The target was the carrier domain of gramicidin S synthase 1 from Brevibacillus brevis.

Target sequence: APRNEIEETLVTIWQDVLGIEKIGIKDNFYALGGDSIKAIQVAARLHSYQLKLETKDLLKYPTIDQLVHYIKDSK

Starting antibody Fv, numbered sequentially along each chain: VH: QVQLQQSGPELVRPGVSVKISCKGSGHTFTSYLLHWVRQSHVKSLEWIGVIGPYLGNTNYNQRFKGKATMTVDKSSSTAYLELARLTSEDSAIYYCSRPKSVTSLEMDYWGQGTTLTVSS VL: DIMLTQSPLSLPVSLGDQASISCRSSQGLDSLLGFSELEWYLQKPGQSPKLLIYKISNRASGVPDRFSGSGSGTDFILKISRVEAEDLGVYYCFQIVGDHRTFGGGTKLEIK

The predicted pose of the binder on its target:
Amino acid sequence: APRNEIEETLVTIWQDVLGIEKIGIKDNFYALGGDSIKAIQVAARLHSYQLKLETKDLLKYPTIDQLVHYIKDSK
Amino acid sequence: QVQLQQSGPELVRPGVSVKISCKGSGHTFTSYLLHWVRQSHVKSLEWIGVIGPYLGNTNYNQRFKGKATMTVDKSSSTAYLELARLTSEDSAIYYCSRPKSVTSLEMDYWGQGTTLTVSS
Amino acid sequence: DIMLTQSPLSLPVSLGDQASISCRSSQGLDSLLGFSELEWYLQKPGQSPKLLIYKISNRASGVPDRFSGSGSGTDFILKISRVEAEDLGVYYCFQIVGDHRTFGGGTKLEIK
Repeated sequence: APRNEIEETLVTIWQDVLGIEKIGIKDNFYALGGDSIKAIQVAARLHSYQLKLETKDLLKYPTIDQLVHYIKDSK
Repeated sequence: QVQLQQSGPELVRPGVSVKISCKGSGHTFTSYLLHWVRQSHVKSLEWIGVIGPYLGNTNYNQRFKGKATMTVDKSSSTAYLELARLTSEDSAIYYCSRPKSVTSLEMDYWGQGTTLTVSS
Repeated sequence: DIMLTQSPLSLPVSLGDQASISCRSSQGLDSLLGFSELEWYLQKPGQSPKLLIYKISNRASGVPDRFSGSGSGTDFILKISRVEAEDLGVYYCFQIVGDHRTFGGGTKLEIK
């Protein structure tokens, strides 16, 4: 379950892009059926929330927990 | 009940700056995207920009870069729009707006508007 | 910049008529590699704008079902099945394409 608003936003985006109702913050994006096209869609949706992420970052940080840390540490 | 209370009308001379406020009530204001929109007689609605939750990242309409500056004060749940080097073209009603939820993007709740008149 | 063109600019109607308002984007909204969205807003005289439709066809909370949105690509339509007096005002489409957000020029729905 998400523990903050960034996590909540990421969960919502992953649900929409992956078509999966249950998303845990430690689930691996690519294990859930993510691919490079879906990673682009995730990055584009995050831009609409004024959160910056490149698709290569999702390869490096494939869980929501890891992405939240990355987003909070970078600006 | 969600309310966005904006500061009152402004009558200013050309060349000065003005700062318009938008105070949120209820829940933590800074958890939501916040949009600014203006409406003039010449150009109907124009989107000025959006300031994001948590980190305060901004995205401005190109037409307003260098004109508008958006900020948020978390402690007072107040957003600000500063407009610089005002001209008569900046005379308009300025609105703030936020989505219904932290995961929404839409301009669902709107402030009452702040009328800015720039006259010589 | 991406342009949104609304037609007609003015739409006179009788109460009870069906009304259709068109919004055309200069760039398609069906990009697989980007994010895009189309919304509709109503501004009644003397009021702040009000969200009617988001994600092309979803009605916002409290919006009557006589309002419907449709479209794809570059062409989008807002329909009002039976116009009521409370529906009069100016309708704006609004799009998100990547980092760009843009209002259409507006369509005034008024009594003929």

All structures and outcomes here were computed, and none was confirmed by experiment.

VH Leu105→Ile rendered the binder less potent in the prediction. This CDR-H3 leucine had packed against target Ser48 and Tyr49, whereas isoleucine yielded no reliable pose. Branching nearer the backbone may have spoiled the fit.

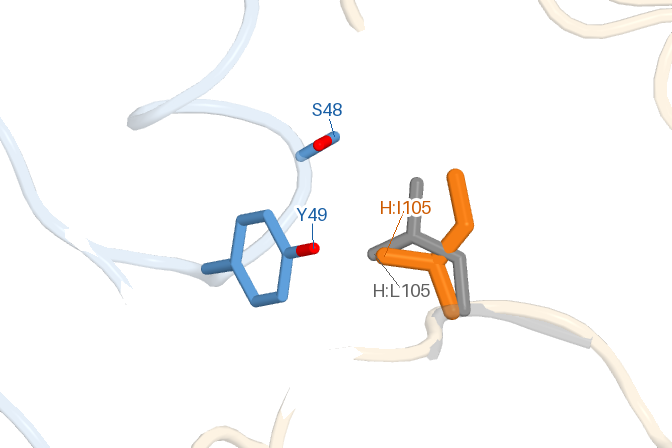
VH Leu105→Ile beside target Ser48 and Tyr49, with the old side chain gray, the new one orange and target residues blue. The close-ups each come from a single predicted structure, whose polar contacts are dashed; the discussion ignores those that don't recur across predictions.

Introducing VH Leu33→Phe brought a steep decline in predicted binding. The CDR-H1 leucine had rested on target Tyr49, and the candidate could not be placed confidently. The ring was perhaps too bulky there.

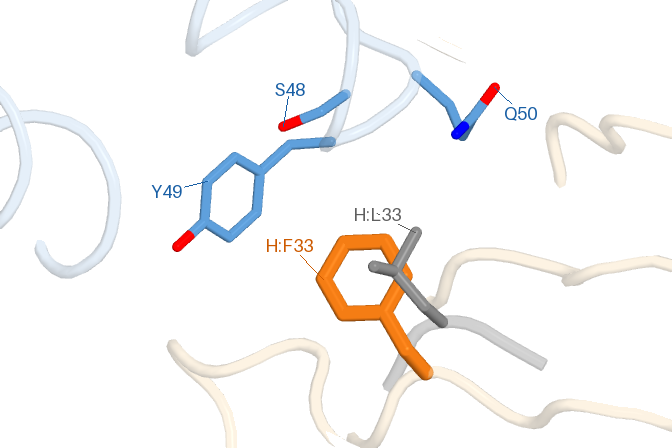
VH Leu33→Phe with target Ser48, Tyr49 and Gln50.

The VH Leu33→Lys + Thr58→Ser candidate's predicted affinity sank far below the incumbent's, with no dependable pose. Thr58 in CDR-H2 had only grazed target Gln50, so replacing leucine with a charge against target Tyr49 was the likelier, though unisolated, cause.

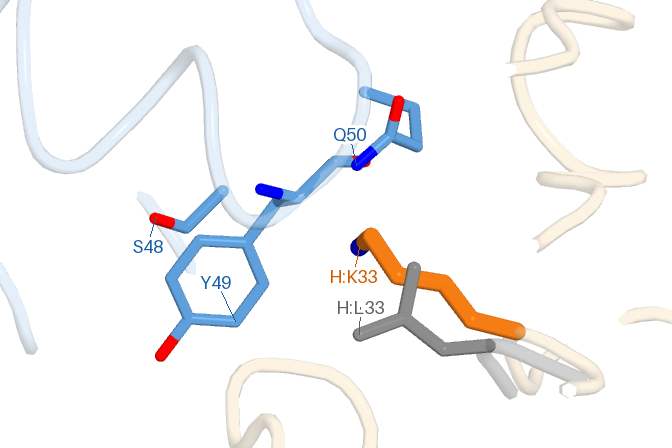
VH Leu33→Lys, overlaid on the earlier pose, with target Ser48, Tyr49 and Gln50.

The computed effect of VH Thr103→Phe on binding was strongly detrimental. This CDR-H3 threonine had packed on target Glu8 and Thr12 while its backbone hydrogen-bonded to Tyr49. No convincing pose remained, suggesting that a rigid ring suited this polar patch poorly.

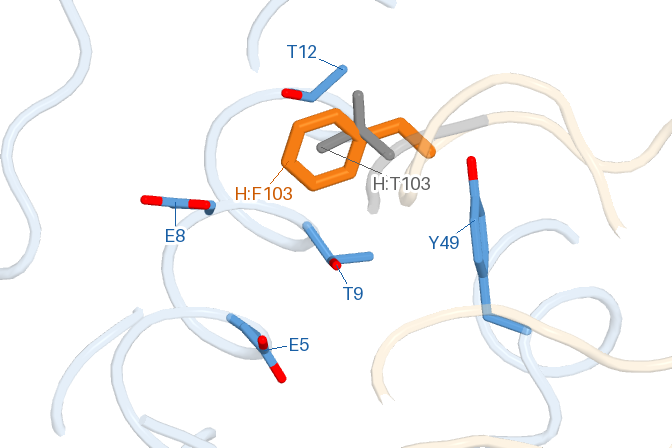
VH Thr103→Phe with target Glu5, Glu8, Thr9, Thr12 and Tyr49.

VH Gly52→Glu + Pro53→Phe left predicted potency about the same. Both original CDR-H2 residues had brushed target Tyr49, and the glycine also Gln50. The pose changed, with Glu52 against target Ile40 and Ala44 and Phe53 making no lasting contact. The incumbent stayed.

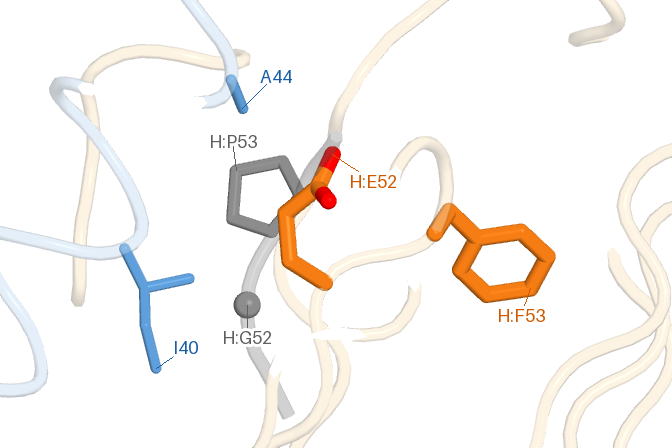
VH Gly52→Glu + Pro53→Phe near target Ile40 and Ala44, with the old binder overlaid on the new pose.

Introducing VH Thr103→Lys gave no real shift in predicted binding, and it was not kept. Lysine preserved threonine's packing and backbone hydrogen bond, while VH Leu33 gained contact with target Gln50. Unlike phenylalanine, a flexible, positive side chain plausibly sat comfortably beside target Glu8.

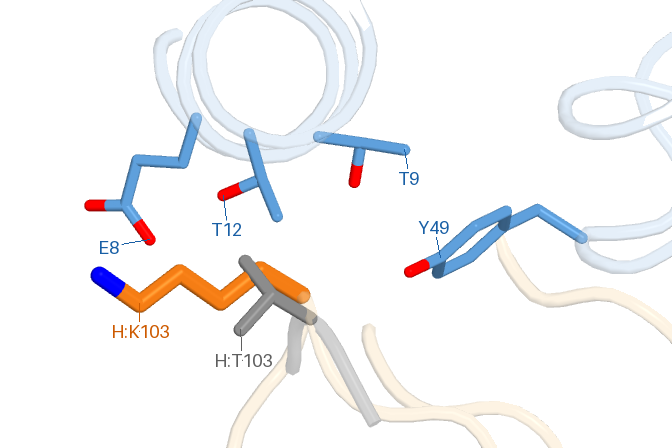
VH Thr103→Lys with target Glu8, Thr9, Thr12 and Tyr49.

The VL Gly98→Asn candidate's predicted affinity rose above the incumbent's, and it took over. In CDR-L3, glycine had skimmed target Ser48, and asparagine also reached Ala44 and His47. These contacts were too faint to explain the gain clearly.

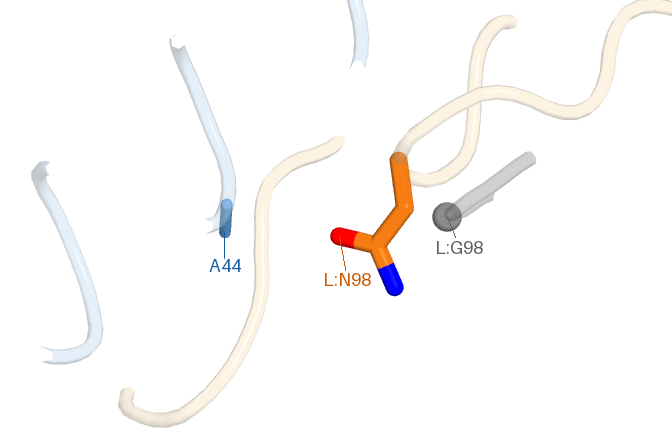
VL Gly98→Asn with target Ala44.

The computed effect of VH Tyr54→Met + Ser104→Lys was neutral, so the incumbent stood. In CDR-H2, tyrosine had packed on target Ile6 and Lys72, and methionine lay against Glu5 and Ile6, apparently an adequate hydrophobic substitute. CDR-H3 position 104 only grazed target Tyr49 either way.

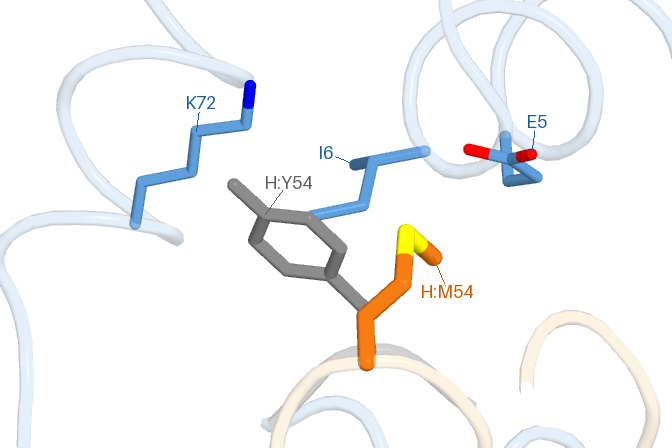
VH Tyr54→Met with target Glu5, Ile6 and Lys72.

VH Asn57→Leu + VL Ile96→Val rendered the binder far less potent in the model, with no trustworthy pose. Asn57 in CDR-H2 had packed on target Gln50 and hydrogen-bonded to its backbone, a bond leucine's side chain cannot make. That may have mattered more than shortening CDR-L3 Ile96, which scarcely met target Ser48.

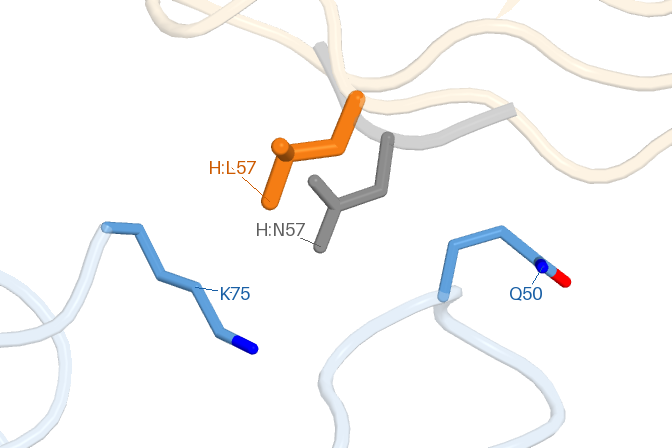
VH Asn57→Leu, overlaid on the earlier pose, with target Gln50 and Lys75.

Introducing VH Leu55→Val + Leu105→Phe brought a sharp fall in predicted binding and no credible pose. Leu55 in CDR-H2 had packed on target Leu51 and Lys75, and Leu105 on target Ser48 and Tyr49. Shortening the first or enlarging the second could have disrupted the packing.

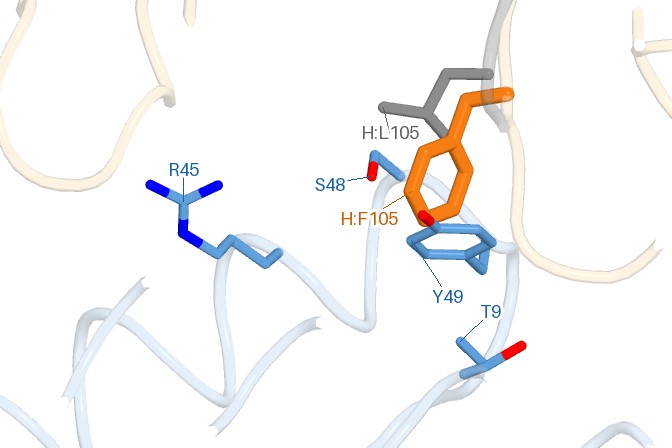
VH Leu105→Phe, overlaid on the earlier pose, with target Thr9, Arg45, Ser48 and Tyr49.

The VH Tyr54→Arg candidate's predicted affinity dropped below the incumbent's, and its placement was uncertain. Where tyrosine had covered target Ile6 and Lys72, arginine presumably brought an unwelcome positive charge near a hydrophobic side chain and a lysine.

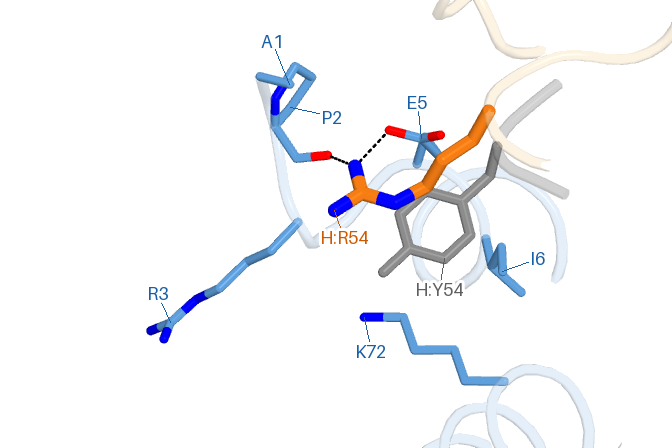
VH Tyr54→Arg with target Ala1, Pro2, Arg3, Glu5, Ile6 and Lys72.

The computed effect of VH Tyr32→Ser + Val102→Ala was favorable, and both were carried forward. CDR-H1 position 32 made no stable contact either way. In CDR-H3, alanine kept valine's packing on target Glu5, lost Glu8 and gained a backbone hydrogen bond to Thr9. VH His27 packed on target Glu5 and replaced VH Ser31 as its hydrogen-bond partner. VH Leu33 reached target Gln50, while VH Thr103 left target Thr12. Smaller side chains may have let the loops settle closer, but neither mutation was tested alone.

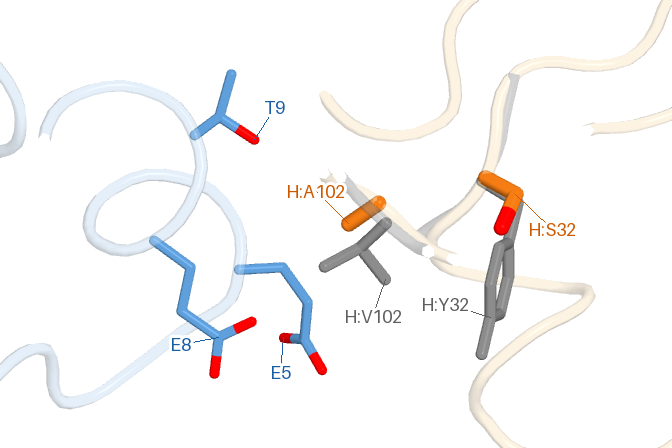
VH Tyr32→Ser + Val102→Ala with target Glu5, Glu8 and Thr9.

VH Tyr54→Leu + Asn57→Ser made the binder far less potent in the prediction. Tyrosine had by then spanned target Glu5, Ile6 and Leu51, but leucine reached only Ile6. Serine kept the hydrogen bond to the target Gln50 backbone but lost the packing, and VH His27 left target Glu5. Added packing by VH Leu55 on target Leu51 and VH Thr103 on target Thr12 apparently could not compensate.

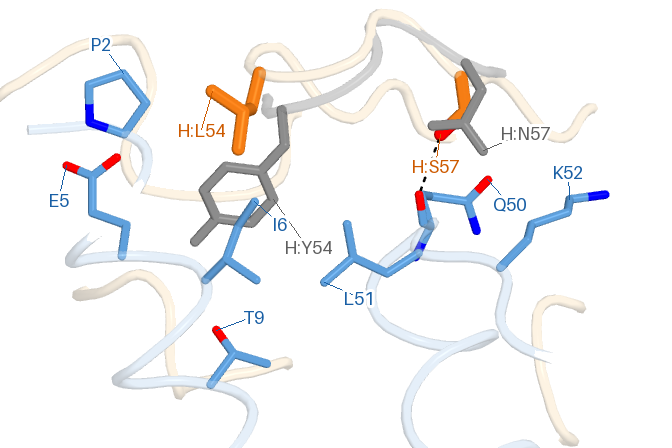
VH Tyr54→Leu + Asn57→Ser with target Pro2, Glu5, Ile6, Thr9, Gln50, Leu51 and Lys52.

Introducing VH Tyr54→Asn produced a large decline in predicted binding and no reliable pose. A short, polar amide probably could not replace the ring's broad packing on target Glu5, Ile6 and Leu51.

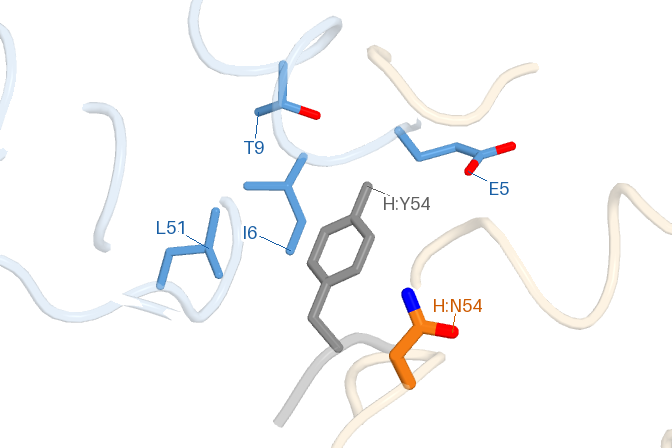
VH Tyr54→Asn, overlaid on the earlier pose, with target Glu5, Ile6, Thr9 and Leu51.

The VH Gly56→Glu + VL Leu32→Val candidate's predicted affinity rose above the incumbent's, and both mutations were kept. Neither new residue touched the target steadily, and CDR-L1 position 32 lost its backbone hydrogen bond to target Gln41. Near CDR-H2 position 56, however, VH Tyr54 traded target Glu5 for Lys72 and Lys75, and the VH Asn57 backbone gained a hydrogen bond to target Gln50. The benefit seemed indirect and could not be assigned to either mutation.

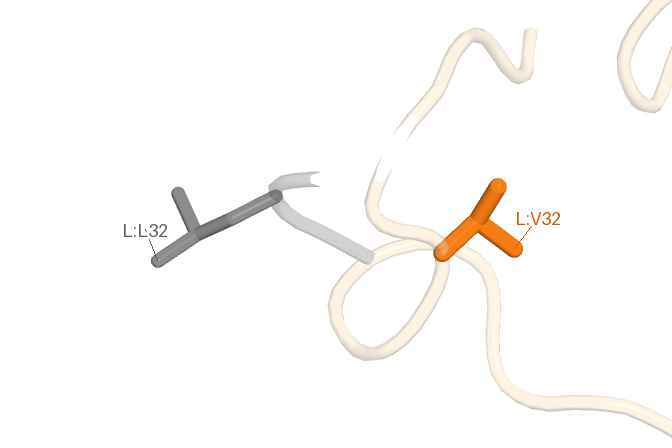
VL Leu32→Val, with the old binder overlaid on the new pose and no target residue near enough to draw.

That candidate was the best overall, combining VH Tyr32→Ser + Gly56→Glu + Val102→Ala with VL Leu32→Val + Gly98→Asn. It was predicted to bind far better than the start, with moderate confidence in its interface.

Final sequences: VH: QVQLQQSGPELVRPGVSVKISCKGSGHTFTSSLLHWVRQSHVKSLEWIGVIGPYLENTNYNQRFKGKATMTVDKSSSTAYLELARLTSEDSAIYYCSRPKSATSLEMDYWGQGTTLTVSS VL: DIMLTQSPLSLPVSLGDQASISCRSSQGLDSVLGFSELEWYLQKPGQSPKLLIYKISNRASGVPDRFSGSGSGTDFILKISRVEAEDLGVYYCFQIVNDHRTFGGGTKLEIK

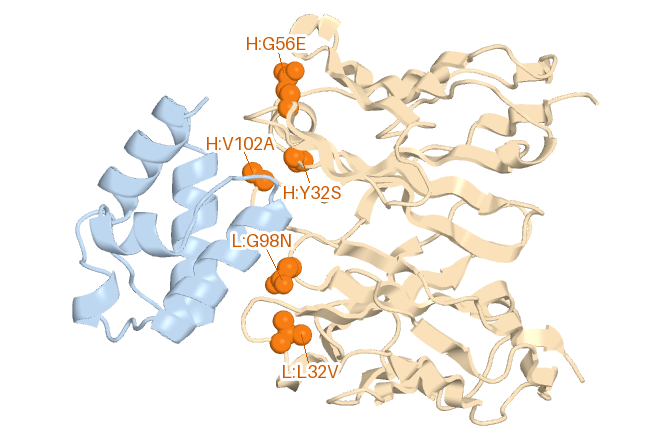
The whole final complex, with the target pale blue, the binder pale orange and side chains differing from the start as orange spheres.

The predictions favored leucines at VH 33 and 105 against target Tyr49, and VH Asn57 for both packing and hydrogen bonding at target Gln50. VH 54 preferred a large, uncharged side chain over target Ile6: tyrosine, or possibly methionine. VH 103 accepted threonine or lysine beside target Glu8, and a small VH 102, paired with Ser32, suited the target's Glu5–Thr9 stretch. Untested supporting contacts included VL Phe35 on target Ala44, Arg45 and Ser48, VL Arg101 bonded to the target Ser48 backbone, and a salt bridge from VL Lys55 to target Asp16.

The predictions disfavored phenylalanine at VH 33 or 103, isoleucine at VH 105, and arginine or asparagine at VH 54. Paired mutations that replaced VH Leu33, Leu55, Asn57 or Leu105 also fared poorly, whereas the gains came from changing residues with light or no contact and, within one pair, trimming VH Val102.